# A nanobody against a FeoA-like domain

The target was the ferrous iron transporter FeoA-like domain-containing protein from Acetoanaerobium.

Target sequence: MPLSMVSSNQEVTISDVIASAELKQKLMNMGFTKGCKLYVLQGLTKGSIMVKVRDSKVVLNASTAHKIQCS

Starting nanobody, numbered sequentially along the chain: QVQLQESGGGLVQAGGSLRLSCAASGRIDSSWAMGWFRKAPGKEREFVAAILLSSGSTYYADSVKGRFAFSRDNAKNTVYLQMNSLKPEDTAVYYCVAVKIIHPGIITFTADDYWGQGTQVTVSS

Folding the sequences together gives this model.
């Protein structure tokens, strides 16, 4: 399911990033790679979601979060 | 090279208000975002709010939504956090952060970004 639908305080694993080559590369450089774990700190509210990936805290808008598929 | 200076912290009674300021030195423009984090004793540094300088779009942690308002002074290199209806659990050191945006849909905060020194906010019951 897309990251945009994951609830707060859930740990998920990235299964795919379905985006333009440029955006996909930027996300992969930040640690959004297939098989990587994310912790959802704050589920989608008012068009944004906050996650922890490795040692970084990342705020994603809804459009970007939708392009990240999780299992 | 960016340096951040927070101000406006202090002691306030529950239900009260404070306005925090963060003044930036160096080049901050529409390609940046700014944010506020807070650290209470025994807790990890927690996200409070962020603003995209390109659009003025703001983002808030659920715990402060409706009570805190993030704004900027377009004529100055300064952002503000208006904190209303303060609660004892808002007691923390508040840190300002500035980050360079590489994609408008992604704001990444890391220890290697530009952080201020912090300002203490204490809310008494």
């Amino acid at each position: 399911m897309p990251l945009s639908m994951v609830s707060s305080n859930q740990e998920v694993t990235i299964s795919d990033v379905i985006a333009s080559a440029e955006l996909k590369q930027k996300l992969m450089n930040m640690g959004f790679t297939k098989g990587c774990k994310l912790y959802v700190l704050q589920g989608l509210t008012k068009g944004s979601i906050m996650v922890k990936v490795r040692d970084s805290k990342v705020v994603l808008n809804a459009s970007t979060a939708h392009k990240i598929q999780c299992s | 090279q960016v340096q951040l200076q927070e101000s406006g912290g202090g002691l306030v009674q529950a239900g009260g208000s404070l306005r925090l300021s963060c003044a930036a030195s160096g080049r901050i423009d529409s390609s940046w975002a700014m944010g506020w984090f807070r650290k209470a004793p025994g807790k990890e540094r927690e996200f409070v709010a962020a603003i995209l300088l390109s659009s003025g779009s703001t983002y808030y942690a659920d715990s402060v939504k409706g009570r805190f308002a993030f704004s900027r002074d377009n004529a100055k290199n300064t952002v503000y956090l208006q904190m209303n209806s303060l609660k004892p659990e808002d007691t923390a050191v508040y840190y300002c952060v500035a980050v360079k945006i590489i994609h408008p849909g992604i704001i990444t905060f890391t220890a290697d970004d530009y952080w201020g020194q912090g300002t203490q906010v204490t809310v008494s019951s």

Nothing was tested at the bench: all structures and effects on binding are computed predictions.

## CDR3 along the target's strand

The first mutant, Ile106→Val + Phe109→Tyr, was predicted to impair binding. Both residues lay in the nanobody's CDR3. Ile106 had nestled among target Leu27, Met30, Leu60 and Thr64, while Phe109 paired its backbone with that of target Lys57. The mutant could not be placed reliably. Valine may have underfilled the hydrophobic patch, but the effects of the two substitutions could not be separated.

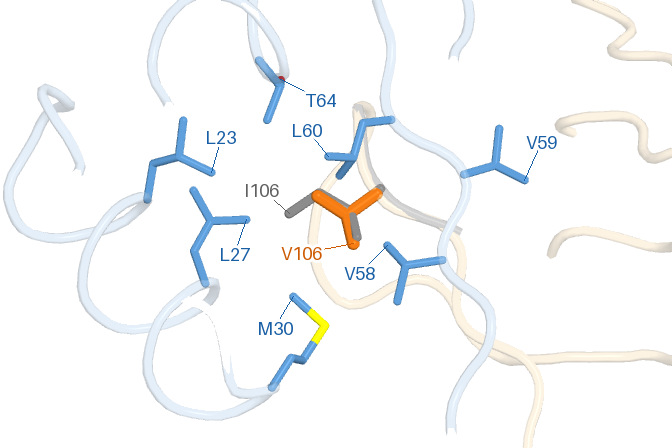
Ile106→Val near target Leu27, Met30, Leu60 and Thr64, with the old side chain gray, the new one orange and target residues blue. These views use one predicted model apiece and draw its polar contacts as dashes; the discussion ignores those that don't recur across predictions.

With Lys100→Arg + Gly105→Asp, predicted affinity fell and the binding mode became uncertain. Lys100 had made no consistent contact, whereas Gly105 had formed a main-chain hydrogen bond with target Asn61, making it the likelier sensitive site.

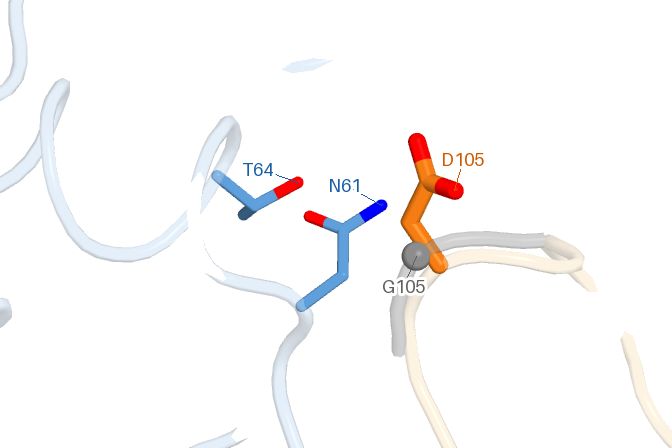
Gly105→Asp beside target Asn61 and Thr64.

Thr108→Ser was predicted to stabilize the complex and was carried forward. Threonine had rested against target Val58; serine lay against Met30 instead. Losing the methyl group perhaps let this stretch of CDR3 settle more comfortably between the target's strand and helix.

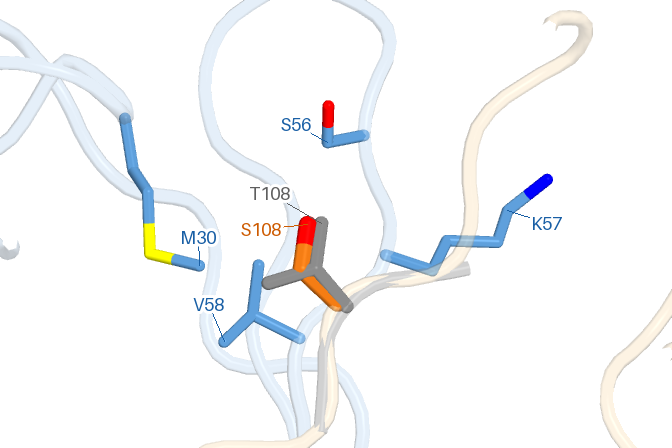
Thr108→Ser among target Met30, Ser56, Lys57 and Val58.

## CDR3 at the helical face

Predicted binding was reduced by His103→Phe. The histidine had leaned on Leu23 in a target helix, and the mutant had no well-defined placement. Phenylalanine might seem a natural partner for leucine, but it is larger and lacks histidine's polar nitrogens, and either difference could have mattered.

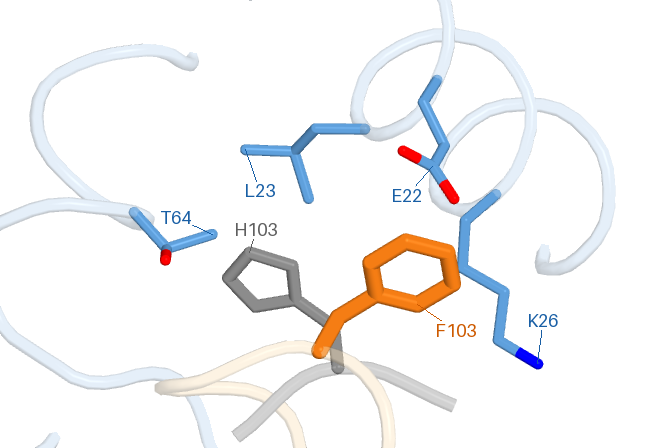
His103→Phe near target Glu22, Leu23 and Lys26.

Ile102→Gly + His103→Phe was inferior by the score, again without a dependable pose. Ile102 had touched target Lys26 and Met30 and hydrogen-bonded to Lys26 through its backbone. Since Phe103 was unfavorable alone, this said little about the glycine.

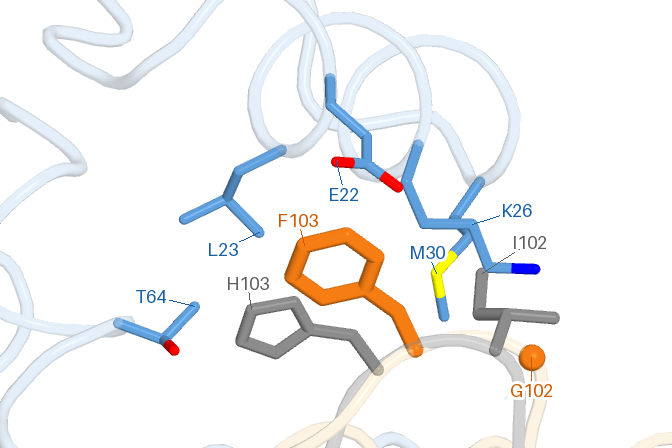
Ile102→Gly and His103→Phe near target Leu23, Lys26 and Met30.

His103→Phe + Thr110→Arg was predicted to impair binding. Here a pose did emerge. Phe103 reached target Glu22 and Lys26 as well as Leu23, and Arg110 lay against Ser56, which threonine had only grazed. However, the backbone hydrogen bond from binder Ile102 to target Lys26 disappeared, so the broader contact may have come at the cost of loop geometry.

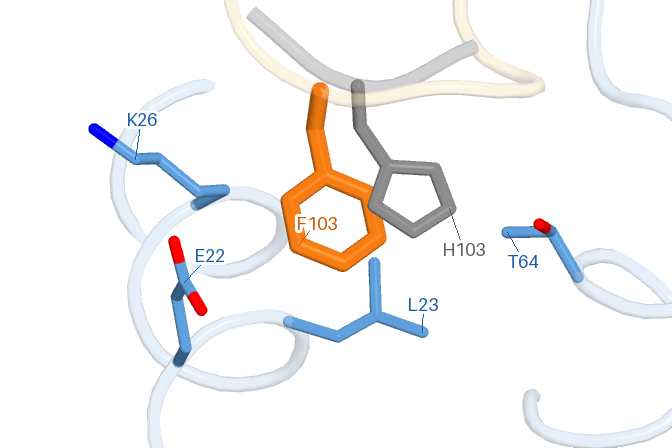
His103→Phe against target Glu22, Leu23 and Lys26.

## The backbone pairing

Gly105→Asp alone was predicted to destabilize the complex. The pairing with target Asn61 gave way to an unresolved binding mode, showing that aspartate needed no help from Arg100 to cause trouble. There may be no room for a side chain here, or the loop may require a conformation that favors glycine.

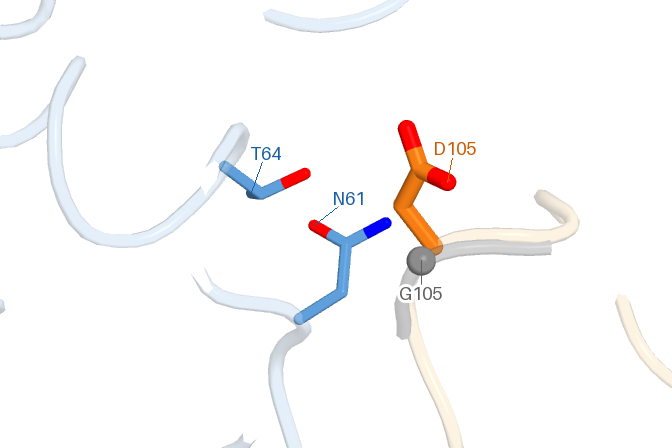
Gly105→Asp next to target Asn61 and Thr64.

Predicted affinity fell sharply with Phe109→Leu, and no credible pose remained. Phe109 had bonded to target Lys57 through its backbone, which leucine could also offer, so the contacts did not explain the loss. The ring may have supported the shape of CDR3.

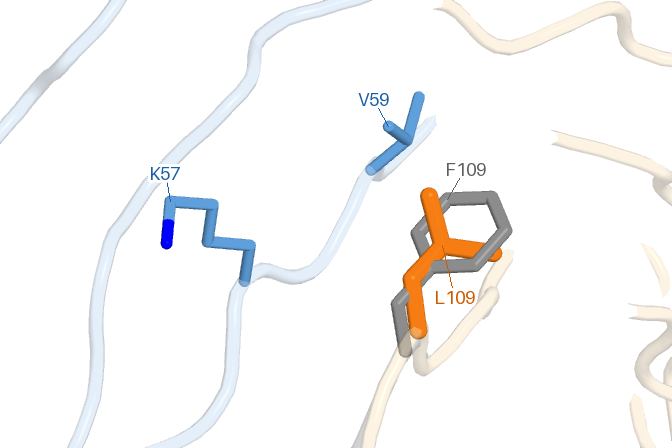
Phe109→Leu near target Lys57 and Val59.

## The hydrophobic patch and CDR2

Tyr59→Leu + Ile106→Tyr was superior by the score and became the best design so far. In CDR2, Leu59 kept tyrosine's contacts with target Ser48 and Val59. Tyr106 retained target Met30 and Leu60 and exchanged Leu27 and Thr64 for Leu23, Lys26 and Val58. Binder His103 now reached Lys26, and the Gly105 backbone gained a hydrogen bond to target Thr64. In return, binder Phe47 left target Val59, and Ile102 lost both Met30 and its bond to Lys26. An aromatic ring bridging helix and strand was a plausible source of the gain, although neither substitution was tested alone.

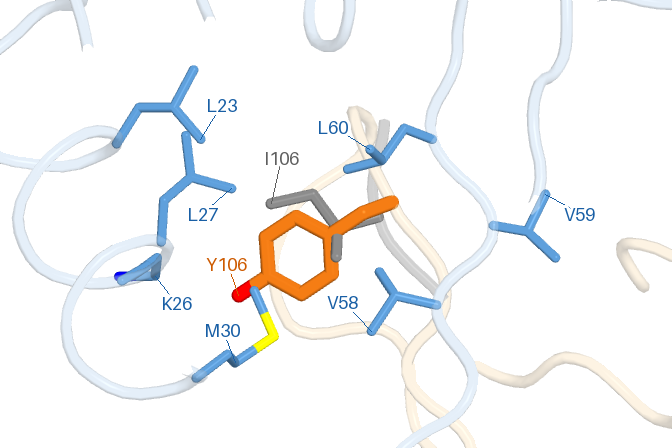
Ile106→Tyr among target Leu23, Lys26, Met30, Val58 and Leu60.

Leu59→Tyr + His103→Phe was predicted to impair binding severely. Leu59 had met target Ser48 and Val59, and His103 had met Leu23 and Lys26, but the mutant could not be positioned with confidence. Its earlier showing made Phe103 the stronger suspect.

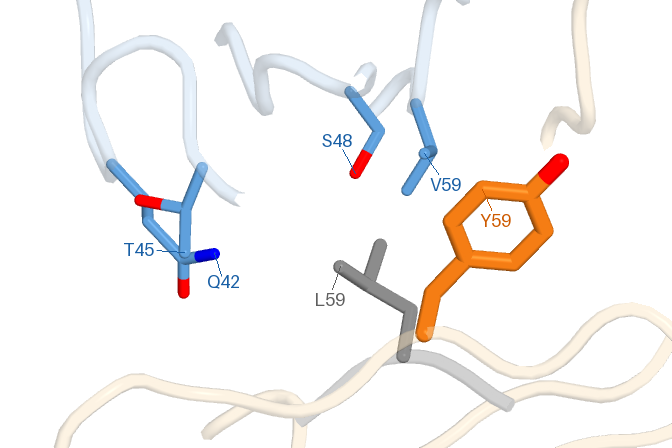
Leu59→Tyr near target Gln42, Thr45, Ser48 and Val59.

With Gly105→Leu + Ser108→Gly, predicted binding was greatly reduced and the pose was indeterminate. Gly105 had held backbone hydrogen bonds to target Asn61 and Thr64, while Ser108 by then only skimmed Met30 and Ser56 through Val58. Crowding at 105 could account for this, with added flexibility at 108 possibly contributing.

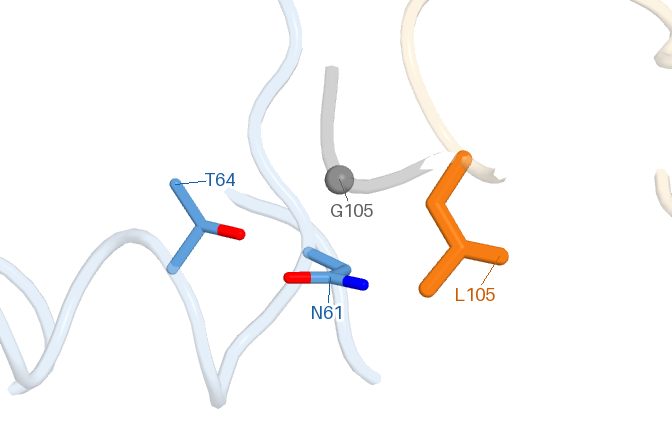
Gly105→Leu beside target Asn61 and Thr64, with the mutant laid onto the earlier design's pose.

Predicted affinity rose with Leu59→Tyr + Ile102→Gly, and both were kept. The restored Tyr59 met target Ser48 and Val59 as leucine had, and Gly102, like the isoleucine before it, only brushed target Lys26. The gains appeared in the framework: Phe37 against target Met50, Phe47 against Val59, and Asp62 hydrogen-bonded to Thr45. Binder His103 lost its contact with Lys26. The nanobody seemed to have reseated, though the credit could not be assigned to either substitution.

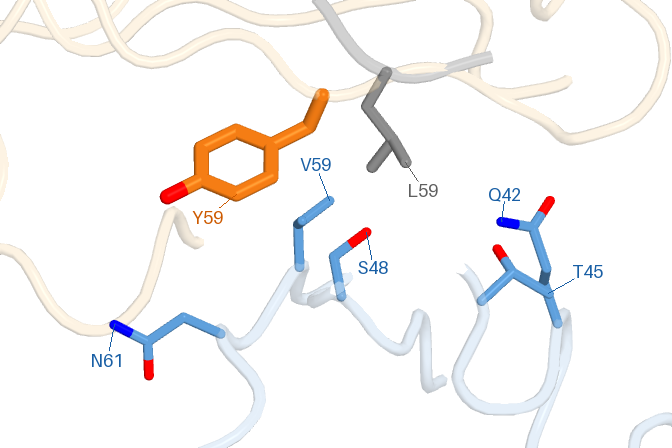
Leu59→Tyr near target Ser48, Val59 and Asn61.

## The strand contact and its flanks

Gly102→Asp + Ile107→Tyr was far inferior by the score. Asp102 turned a glancing contact with target Lys26 into a salt bridge. Tyr107 preserved the main-chain bond to target Val59 and added side-chain contact with it, while binder Tyr59 gained Gln42, Thr45 and a hydrogen bond to the Met50 backbone. But the framework lost its hold: Phe37 left target Met50, Phe47 left Val59, and Arg45 lost its backbone hydrogen bond to Lys57. The bulkier residue at 107 may have wedged the surfaces apart, which an exposed salt bridge would be unlikely to offset.

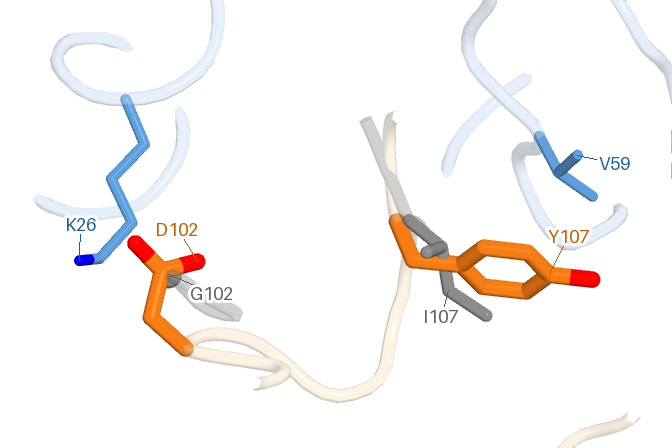
Gly102→Asp and Ile107→Tyr with target Lys26 and Val59.

Leu52→Asn + Ile107→Phe was predicted to destabilize the complex greatly, leaving no trustworthy pose. Leu52 in CDR2 had made no lasting target contact, while Ile107 had paired with target Val59. This again suggested a poor fit for a ring at 107, although Asn52 could have disturbed the nanobody itself.

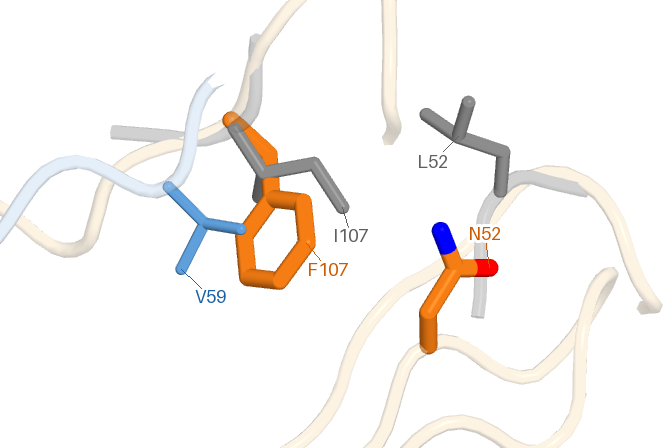
Leu52→Asn and Ile107→Phe, with target Val59.

His103→Phe, now made alone on the best design so far, brought a steep fall in predicted affinity. Histidine had still rested on target Leu23, and the mutant's placement was again uncertain. The changes at binder positions 102 and 106 had not made phenylalanine acceptable.

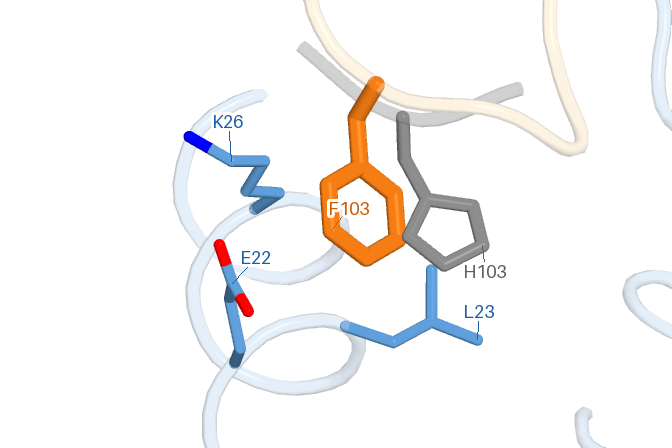
His103→Phe beside target Glu22, Leu23 and Lys26.

Predicted binding was also much reduced by Gly105→Val + Ile107→Leu, which yielded no convincing pose. The original residues had supplied backbone bonds to target Asn61, Thr64 and Val59. Valine may have crowded position 105, and leucine lacks the β-branching that suits isoleucine to a strand; either could have upset the pairing.

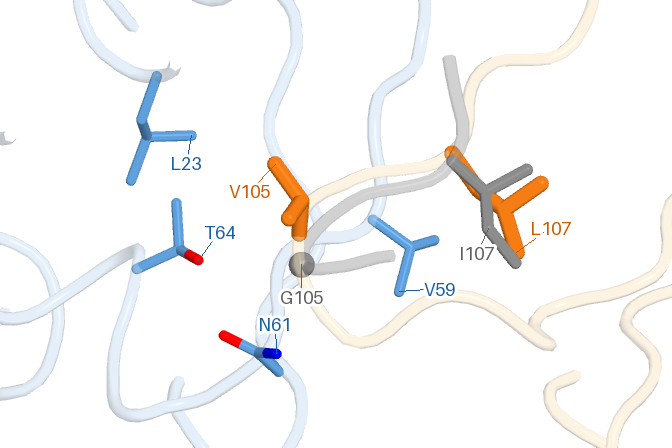
Gly105→Val and Ile107→Leu near target Val59, Asn61 and Thr64.

Thr110→Arg alone was predicted to improve binding and was retained. Both threonine and arginine lay against target Ser56, so the contacts offered no clear explanation. Attraction to nearby target Asp55 was conceivable, but no salt bridge appeared. The result also suggested that Phe103 had been the liability when the two were combined.

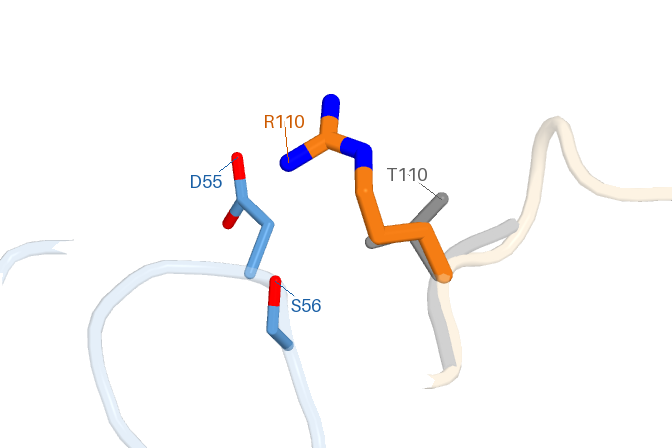
Thr110→Arg near target Asp55 and Ser56.

## What the target wants from a binder

The best design overall carried Ile102→Gly + Ile106→Tyr + Thr108→Ser + Thr110→Arg, with position 59 back to tyrosine. It was far superior to the start by the score, and its interface was modelled with confidence.

Final sequence: QVQLQESGGGLVQAGGSLRLSCAASGRIDSSWAMGWFRKAPGKEREFVAAILLSSGSTYYADSVKGRFAFSRDNAKNTVYLQMNSLKPEDTAVYYCVAVKIGHPGYISFRADDYWGQGTQVTVSS

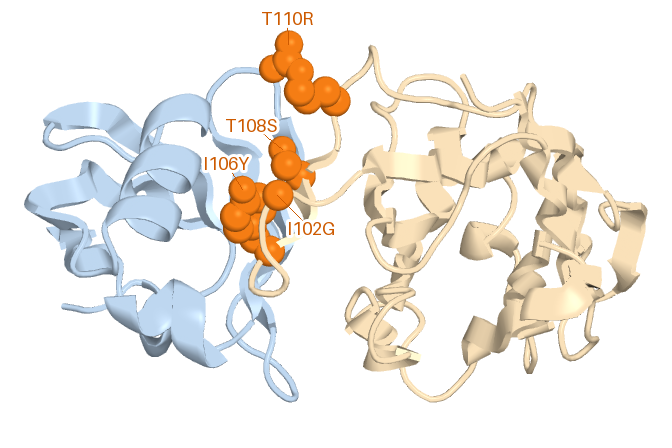
The final complex, with the target pale blue, the nanobody pale orange and the side chains that differ from the start as orange spheres.

The predictions favor a CDR3 that runs along the target's strand, with binder Gly105, Ile107 and Phe109 pairing through their backbones with target Asn61, Val59 and Lys57. They favor glycine at 105, β-branched isoleucine at 107 and phenylalanine at 109, although 107 was only ever changed alongside another position.

On the helical side, the preferred arrangement has binder His103 against target Leu23 and a large aromatic, Tyr106, covering Leu23, Lys26, Leu27, Met30, Val58 and Leu60. Small serine suits binder position 108, long, basic arginine suits 110, and 102 can do without a side chain. Beyond CDR3, binder Phe37, Phe47 and Tyr59 cover target Met50, Val59 and Ser48, while Arg45 bonds to Lys57 and Asp62 to Gln42 and Thr45.

The predictions argue against side chains at binder position 105, phenylalanine at 103, leucine at 109 and probably rings at 107, and against gaining local contacts at the expense of the framework's hold on the target's strands.